User: What surface does this minibinder cover on its target, a GNAT family acetyltransferase from Lachnospiraceae?

Target: MIDRHSLLALNFYKKSPFTGSDGNMRYRVEKIEFPIPDTEDEKEVKLQATIWPGPFAFAKTDEEKMTRQTADFSEEGLCALVDWLNEKQPEF

Starting binder: GKAEEIAYEITESPEYYALAEIELGDFHLIAARDKKSGNYYLFAFMTKSKNGKVYRLKIDAEVKSPAQALLMYADKIIKKFLEENQ

A model of the two together, with the target as the first chain:
């Protein structure tokens, strides 16, 4: 079972992704950015969790085996991703 | 690349359960648990490694949060990598 303390502080994700494991579920949490339509250079920042079955690394796992969830770039968003990871973990 | 190969040798190894991975600056850091001994190891190597060098540190204590352990020991294992490989 993943708790919030298993993930790093929100500020970590401004610069780097994190990859972890819980049983046969591997997961990656990272910042993603979307251009905001009709603005010059403004971007919306979100968190994204990606999950896939082990034992292979993210780079060696077929895209079709991956499932993703996004959340706001915030403490509440990280907590929501933790809940989602735990909801999905029994499927692995 | 060479760094990707190092990461695969650790995370896909029959010897280790890979527990956590982060990138900090020029370094890739991995926490893993040895399947046979149950010992925890932290690995450090450069993200743009050309020579394949890796530093491994054994942690003698119980590790409840592999992610926090990587951050706690990051400066130490990077310093040790540099001392042994530059």
């Amino acid at each position: 079972m993943i708790d919030r303390h298993s993930l790093l502080a929100l500020n970590f994700y401004k610069k780097s992704p994190f990859t972890g494991s819980d049983g046969n579920m591997r997961y990656r949490v990272e910042k993603i950015e979307f251009p905001i339509p009709d603005t010059e250079d403004e971007k919306e920042v979100k968190l994204q969790a990606t999950i896939w079955p082990g034992p292979f690394a993210f780079a060696k796992t077929d895209e079709e085996k991956m499932t993703r969830q996004t959340a706001d770039f915030s403490e509440e968003g990280l907590c929501a991703l933790v809940d989602w990871l735990n909801e999905k973990q029994p499927e692995f | 690349g060479k760094a990707e190969e190092i990461a695969y040798e650790i995370t896909e190894s029959p010897e280790y359960y890979a527990l956590a991975e982060i990138e900090l600056g020029d370094f890739h850091l991995i926490a893993a648990r040895d399947k046979k001994s149950g010992n925890y190891y932290l690995f450090a190597f450069m993200t743009k490694s050309k020579n394949g060098k890796v530093y491994r540190l054994k942690i003698d204590a119980e590790v409840k949060s592999p992610a926090q352990a990587l951050l706690m020991y990051a400066d130490k294992i990077i310093k040790k990598f540099l001392e042994e490989n530059q």

Model: It covers a target strand around Phe18 to Ser21 and the neighboring loops. The binder's first strand pairs with that strand, its first helix meets target Phe56, Ala57 and Lys60, and its second helix rests on target Leu8 and Phe18. All structures and outcomes here are computed, with no affinity measurements behind them. Each design is compared with its parent, the best one so far.

User: What does K50E do?

Model: Binder Lys50 sits in a loop with no lasting target contact. The modelled interaction is essentially unchanged, and the parent stays. Glutamate finds no partner either, which probably explains why reversing the charge matters little, although binder Tyr8 adds a contact with target Ala59.

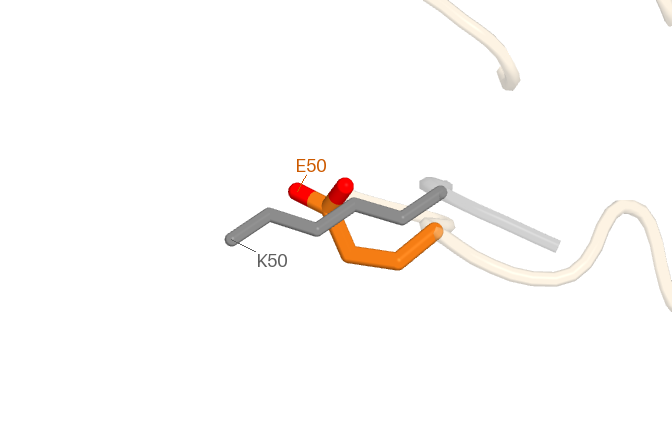
K50E is shown with the old side chain gray and the new one orange; target residues, blue in close-ups, are too distant to appear. Here and below, any dashes link polar atoms that lie close in one sampled model; only those that persist from model to model count as bonds in the text.

User: What about E4I, L19I and E23M together?

Model: Binder Glu4, in the first helix, grazes target Ala59. On the binder's first strand, Leu19 brushes target Thr19 to Ser21, and Glu23 makes a backbone hydrogen bond to target Ser16. This design is disfavored by the calculation. It has no reliable placement on the target, so no single change can be blamed.

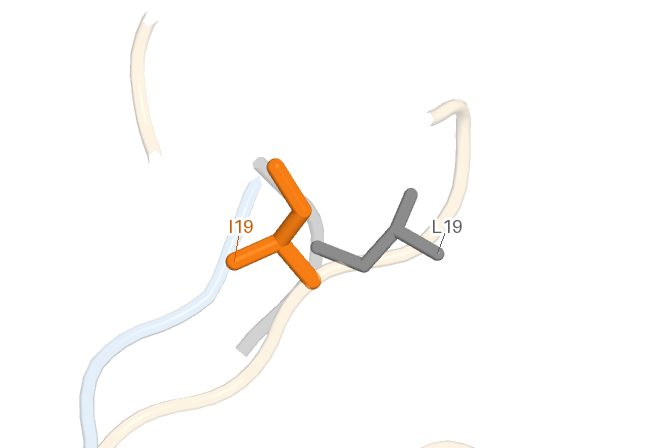
L19I is shown, with no target residue near enough to draw.

User: And A67L?

Model: Binder Ala67, in the second helix, nestles against target Leu8 and Phe18. Leucine comes out behind in the prediction. No trustworthy pose emerges, but a plausible reason is that a space suited to a methyl group cannot take a branched side chain.

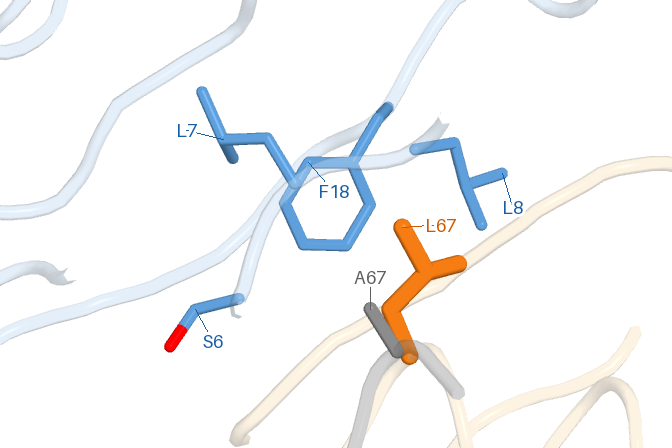
A67L appears beside target Ser6, Leu7, Leu8 and Phe18.

User: How does A18L fare?

Model: Binder Ala18, on the first strand, makes a backbone hydrogen bond to target Ser21. The change is predicted to stabilize the complex, and this design becomes the parent. Leucine keeps the bond and reaches target Arg26, perhaps covering the nonpolar stem of that side chain. Binder Thr11 also gains a backbone hydrogen bond to that arginine, and binder Glu12 settles against target Lys60.

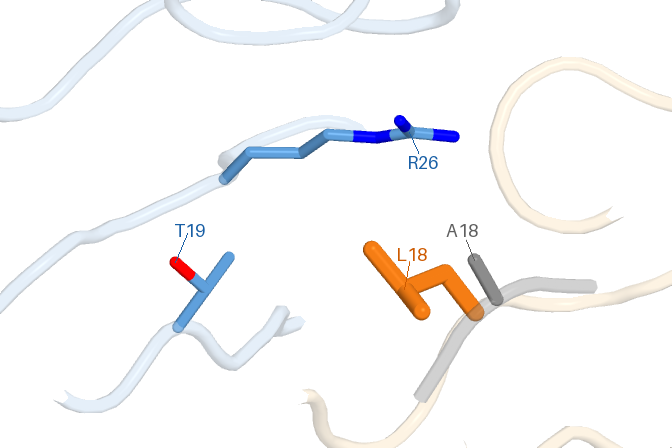
A18L is drawn with target Thr19 and Arg26.

User: What happens with E12R?

Model: Binder Glu12, in the first helix, lies against target Phe56 and Lys60, forms a salt bridge with that lysine and hydrogen-bonds to the backbone of target Ala57. The modelled interaction gets weaker. Arginine retains only the Phe56 contact, and binder Tyr8 trades target Ala57 for Phe56. A positive side chain probably cannot replace a carboxylate that serves both a backbone group and a lysine.

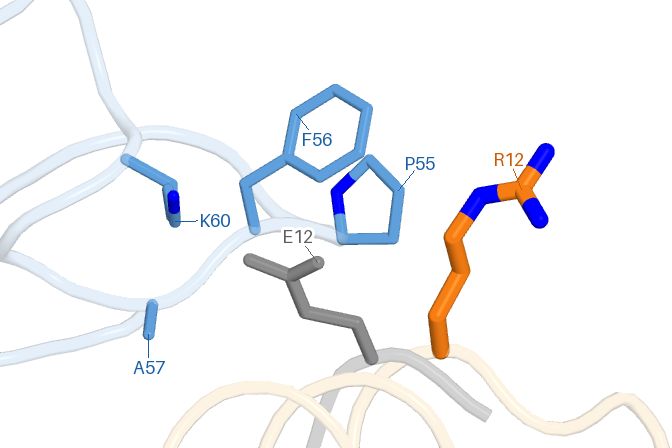
E12R is shown among target Pro55, Phe56, Ala57 and Lys60.

User: And S65T with L71E?

Model: Binder Ser65, in a loop, hydrogen-bonds to the backbone of target His5, while binder Leu71, in the second helix, touches target Leu8. The pair is computed to be favorable, and both changes carry forward. Threonine keeps the bond and adds packing against the histidine, and glutamate still touches Leu8. Binder Ala67 exchanges target Phe18 for Ser6 and Leu7. A closer fit along this target segment may help, though neither change is tested alone.

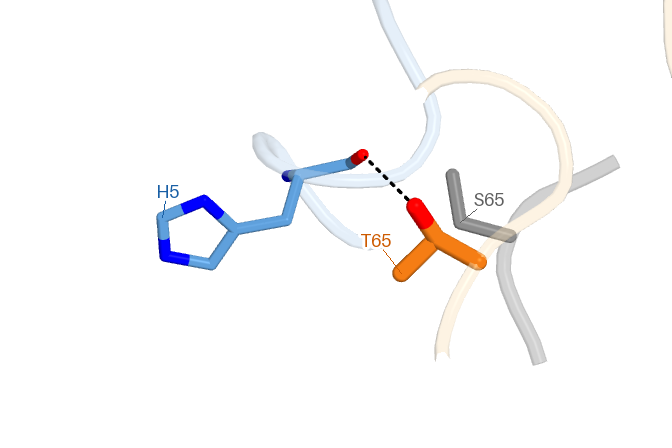
S65T appears next to target His5.

User: What do T11W, L18Y and E71F do?

Model: Binder Thr11 has its backbone bond to target Arg26. Binder Leu18 contacts target Gly20, Ser21 and Arg26, and binder Glu71 meets target Leu8. The design is strongly disfavored by the calculation. Tryptophan spreads over target Thr19, Arg26, Trp52 and Ala57, tyrosine also lies on Thr19 and Arg26, and phenylalanine hardly reaches Leu8. Meanwhile binder Glu12 loses its bond to target Ala57 and its packing against Lys60. The bulky rings may gain their contacts by displacing more useful ones.

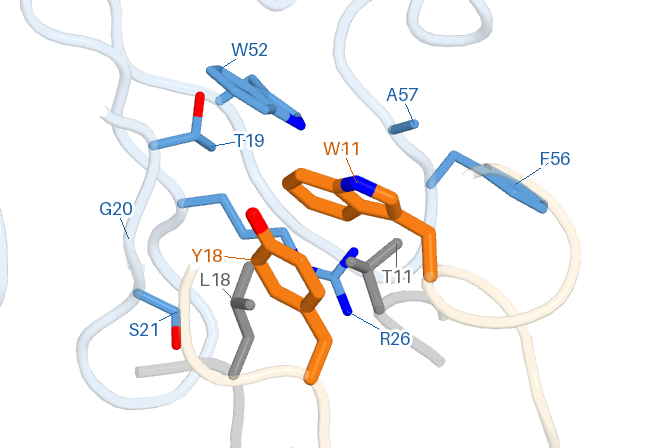
L18Y and T11W are shown with target residues including Thr19, Arg26, Trp52 and Ala57.

User: How about L19I, A67I and E71R?

Model: Binder Leu19 skims target Phe18 to Gly20, binder Ala67 sits against target Ser6 to Leu8, and binder Glu71 shares that leucine. This combination comes out far behind in the prediction, with no dependable pose. Crowding at binder position 67 would agree with A67L, but the other changes may contribute.

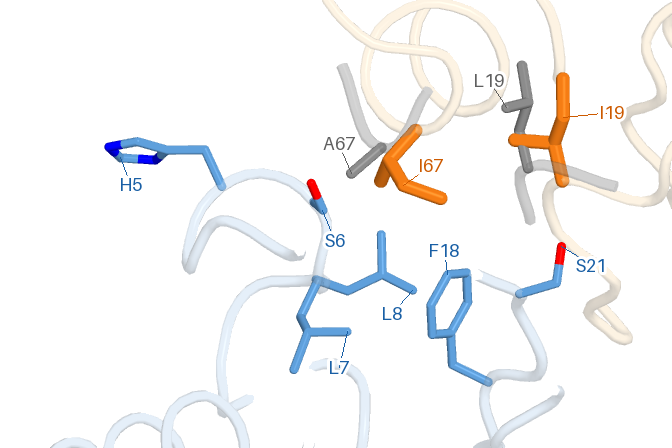
A67I and L19I appear with target His5 to Leu8, Phe18 and Ser21.

User: And L18F, T65A and A67M?

Model: Binder Leu18 contacts target Gly20, Ser21 and Arg26, while binder Thr65 and Ala67 together cover target His5 to Leu8. These changes are predicted to destabilize the complex greatly. The binder's placement is uncertain, so new contacts cannot be read. Alanine lacks threonine's hydroxyl and methionine enlarges position 67, and either might hurt, as might the new ring.

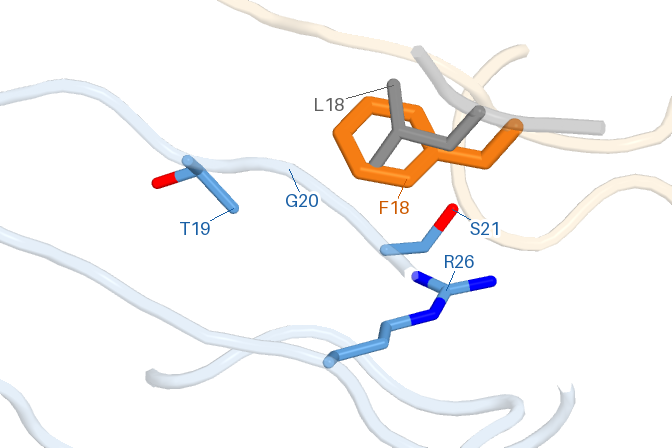
L18F is drawn beside target Thr19, Gly20, Ser21 and Arg26.

User: What does L18A do alone?

Model: It removes the binder leucine that lies against target Gly20 and Arg26 and bonds to Ser21. The reversal is computed to be unfavorable. Alanine only grazes Ser21, binder Thr11 loses its bond to target Arg26, and binder Tyr8 leaves target Ala57 and Lys60. The second helix gains contacts with target Ala9, Phe12 and Phe18, apparently without compensating. In this parent, leucine seems to help seat the first helix.

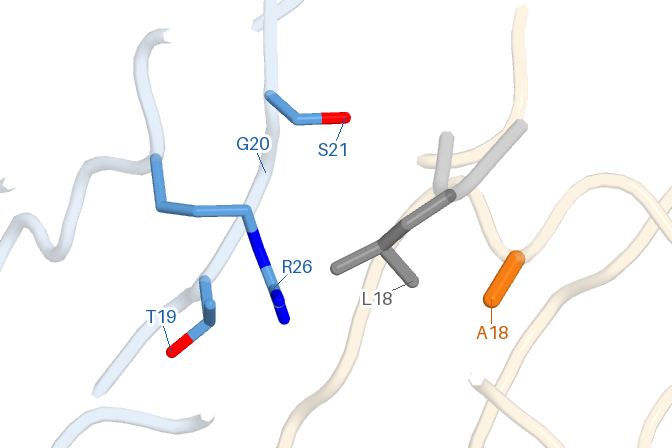
L18A is shown with target Thr19, Gly20, Ser21 and Arg26.

User: What about Y8V, T11I and L18A together?

Model: Binder Tyr8 rests on target Ala57 and Lys60, while binder Thr11 and Leu18 both engage target Arg26. The trio is favored by the calculation and becomes the parent. Valine touches target Lys60, isoleucine covers Ala57, and alanine keeps the backbone bond to Ser21. Binder Leu19 now pairs backbone to backbone with that serine, binder Tyr17 leans on it, and binder Glu4 meets target Ala59. Binder Glu12 gives up its salt bridge, and binder Thr65 its packing on target His5.

Since L18A alone is unfavorable, its effect appears to depend on its neighbors. The reshaped helix face may let the strands pair more fully, though the roles of valine and isoleucine cannot be separated.

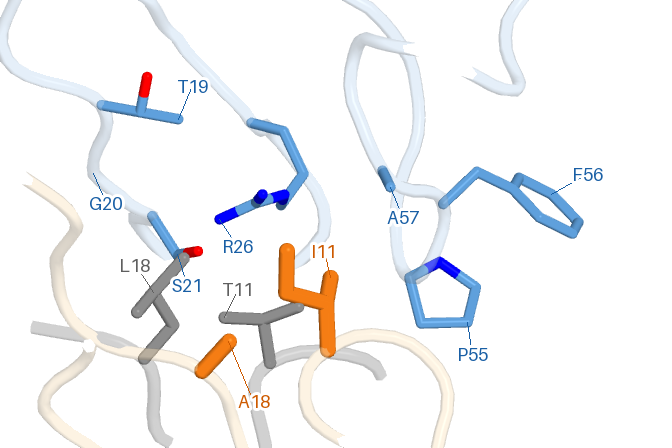
L18A and T11I appear with target residues including Ser21, Arg26, Phe56 and Ala57.

User: How do E4F, E12F and A67L fare?

Model: Binder Glu4 touches target Ala59, binder Glu12 engages target Phe56 and Ala57, and binder Ala67 again sits on target Leu8 and Phe18. The modelled interaction gets much weaker, and no convincing arrangement emerges. The design repeats A67L and removes a hydrogen-bonding carboxylate at position 12, both plausible causes.

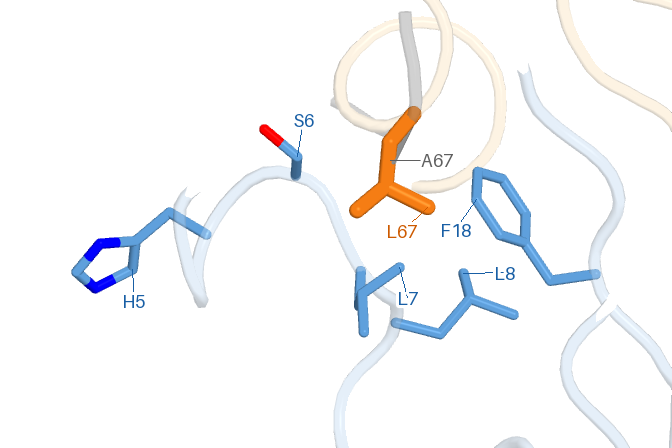
A67L is drawn with target His5 to Leu8 and Phe18.

User: And E12Y?

Model: Binder Glu12 lies against target Phe56 and bonds to the backbone of Ala57. Tyrosine is predicted to destabilize the complex. It contacts target Pro55 instead, bonding to that backbone. Binder Glu4, Val8 and Ile11 all lose their packing, although Glu4 gains a salt bridge to target Lys60. The larger side chain probably shifts the helix on this loop.

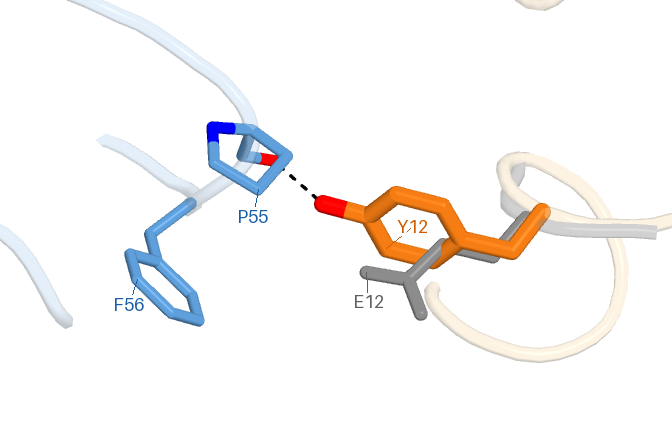
E12Y is shown near target Pro55 and Phe56, with the old binder laid onto the new pose.

User: What happens with E4D and L19Y?

Model: Binder Glu4 rests on target Ala59, and binder Leu19 pairs with the backbone of target Ser21. The result is computed to be highly unfavorable. Aspartate scarcely reaches target Lys60. Tyrosine contacts target Ser21 and hydrogen-bonds to Arg26, but its backbone pairing is gone. Binder Tyr17 loses target Ser21 and Gly23, and binder Ile11 loses target Ala57. Disturbed strand pairing is a likely cost, though neither change is isolated.

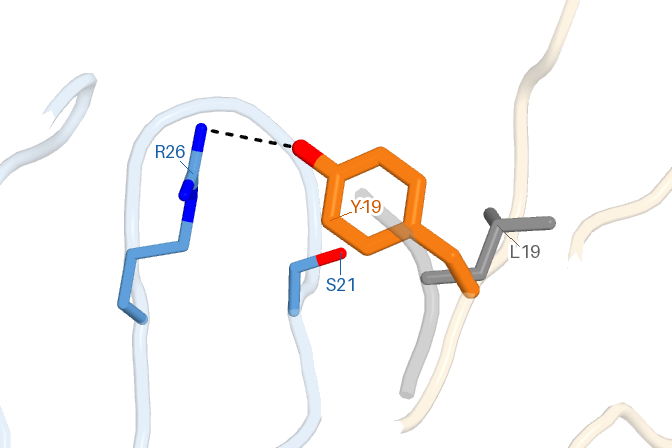
L19Y appears beside target Ser21 and Arg26.

User: What about V54K?

Model: Binder Val54 lies in a loop without a persistent target contact. Lysine comes out ahead in the prediction and is carried forward. It has no steady partner either, so the contacts do not explain the gain.

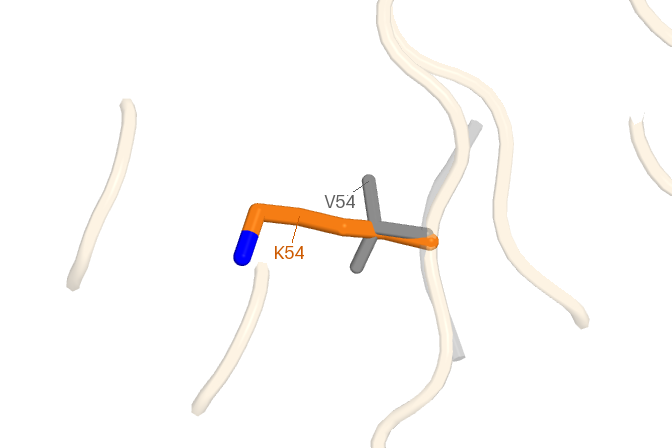
V54K is shown, with no target residue within drawing range.

User: And K58P, K64Y and Q68E?

Model: Binder Lys58 is in the fourth strand, Lys64 in a loop and Gln68 in the second helix, and none steadily touches the target. The design is heavily disfavored by the calculation, with no reliable pose. Proline removes a backbone hydrogen-bond donor and might disrupt the binder's own sheet, but the three effects cannot be separated.

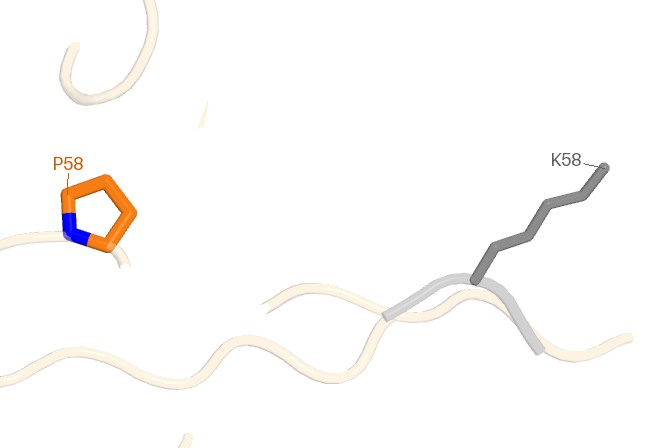
K58P is shown with the variant laid onto the parent's pose and no target residue near enough to draw.

User: Which design is best overall?

Model: The one that adds V54K, which comes out far ahead of the start in the prediction. It carries Y8V, T11I, V54K, S65T and L71E, with position 18 back at alanine.

Final binder: GKAEEIAVEIIESPEYYALAEIELGDFHLIAARDKKSGNYYLFAFMTKSKNGKKYRLKIDAEVKTPAQALEMYADKIIKKFLEENQ

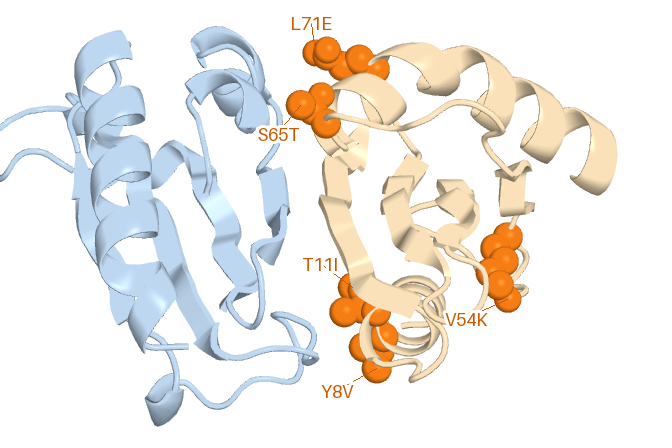
The final complex has the target in pale blue and the binder in pale orange, with side chains that differ from the start as orange spheres.

User: What does this target want from a binder?

Model: The predictions favor a paired strand, with binder Leu19 and Glu21 bonding to the backbones of target Ser21 and Thr19. Binder Ala20 and Ile22 give nonpolar cover to target Phe18, and binder Glu21 forms a salt bridge with target Arg26, though these three positions are never varied.

On the binder's first helix, the predictions favor compact nonpolar residues at 8 and 11, alongside alanine at 18, and glutamate at 12 to bond with the backbone of target Ala57. Around the second helix, they favor a small residue at 67 against target Leu8 and Phe18, with threonine at 65 and glutamate at 71 as a pair.

They disfavor arginine or tyrosine at binder position 12 and every design that enlarges position 67. Combinations placing aromatic rings at 11, 18 or 19, or proline in the fourth strand, also fall far behind. Extra side-chain contacts seem a poor trade in these models when they cost hydrogen bonds to the target's backbone.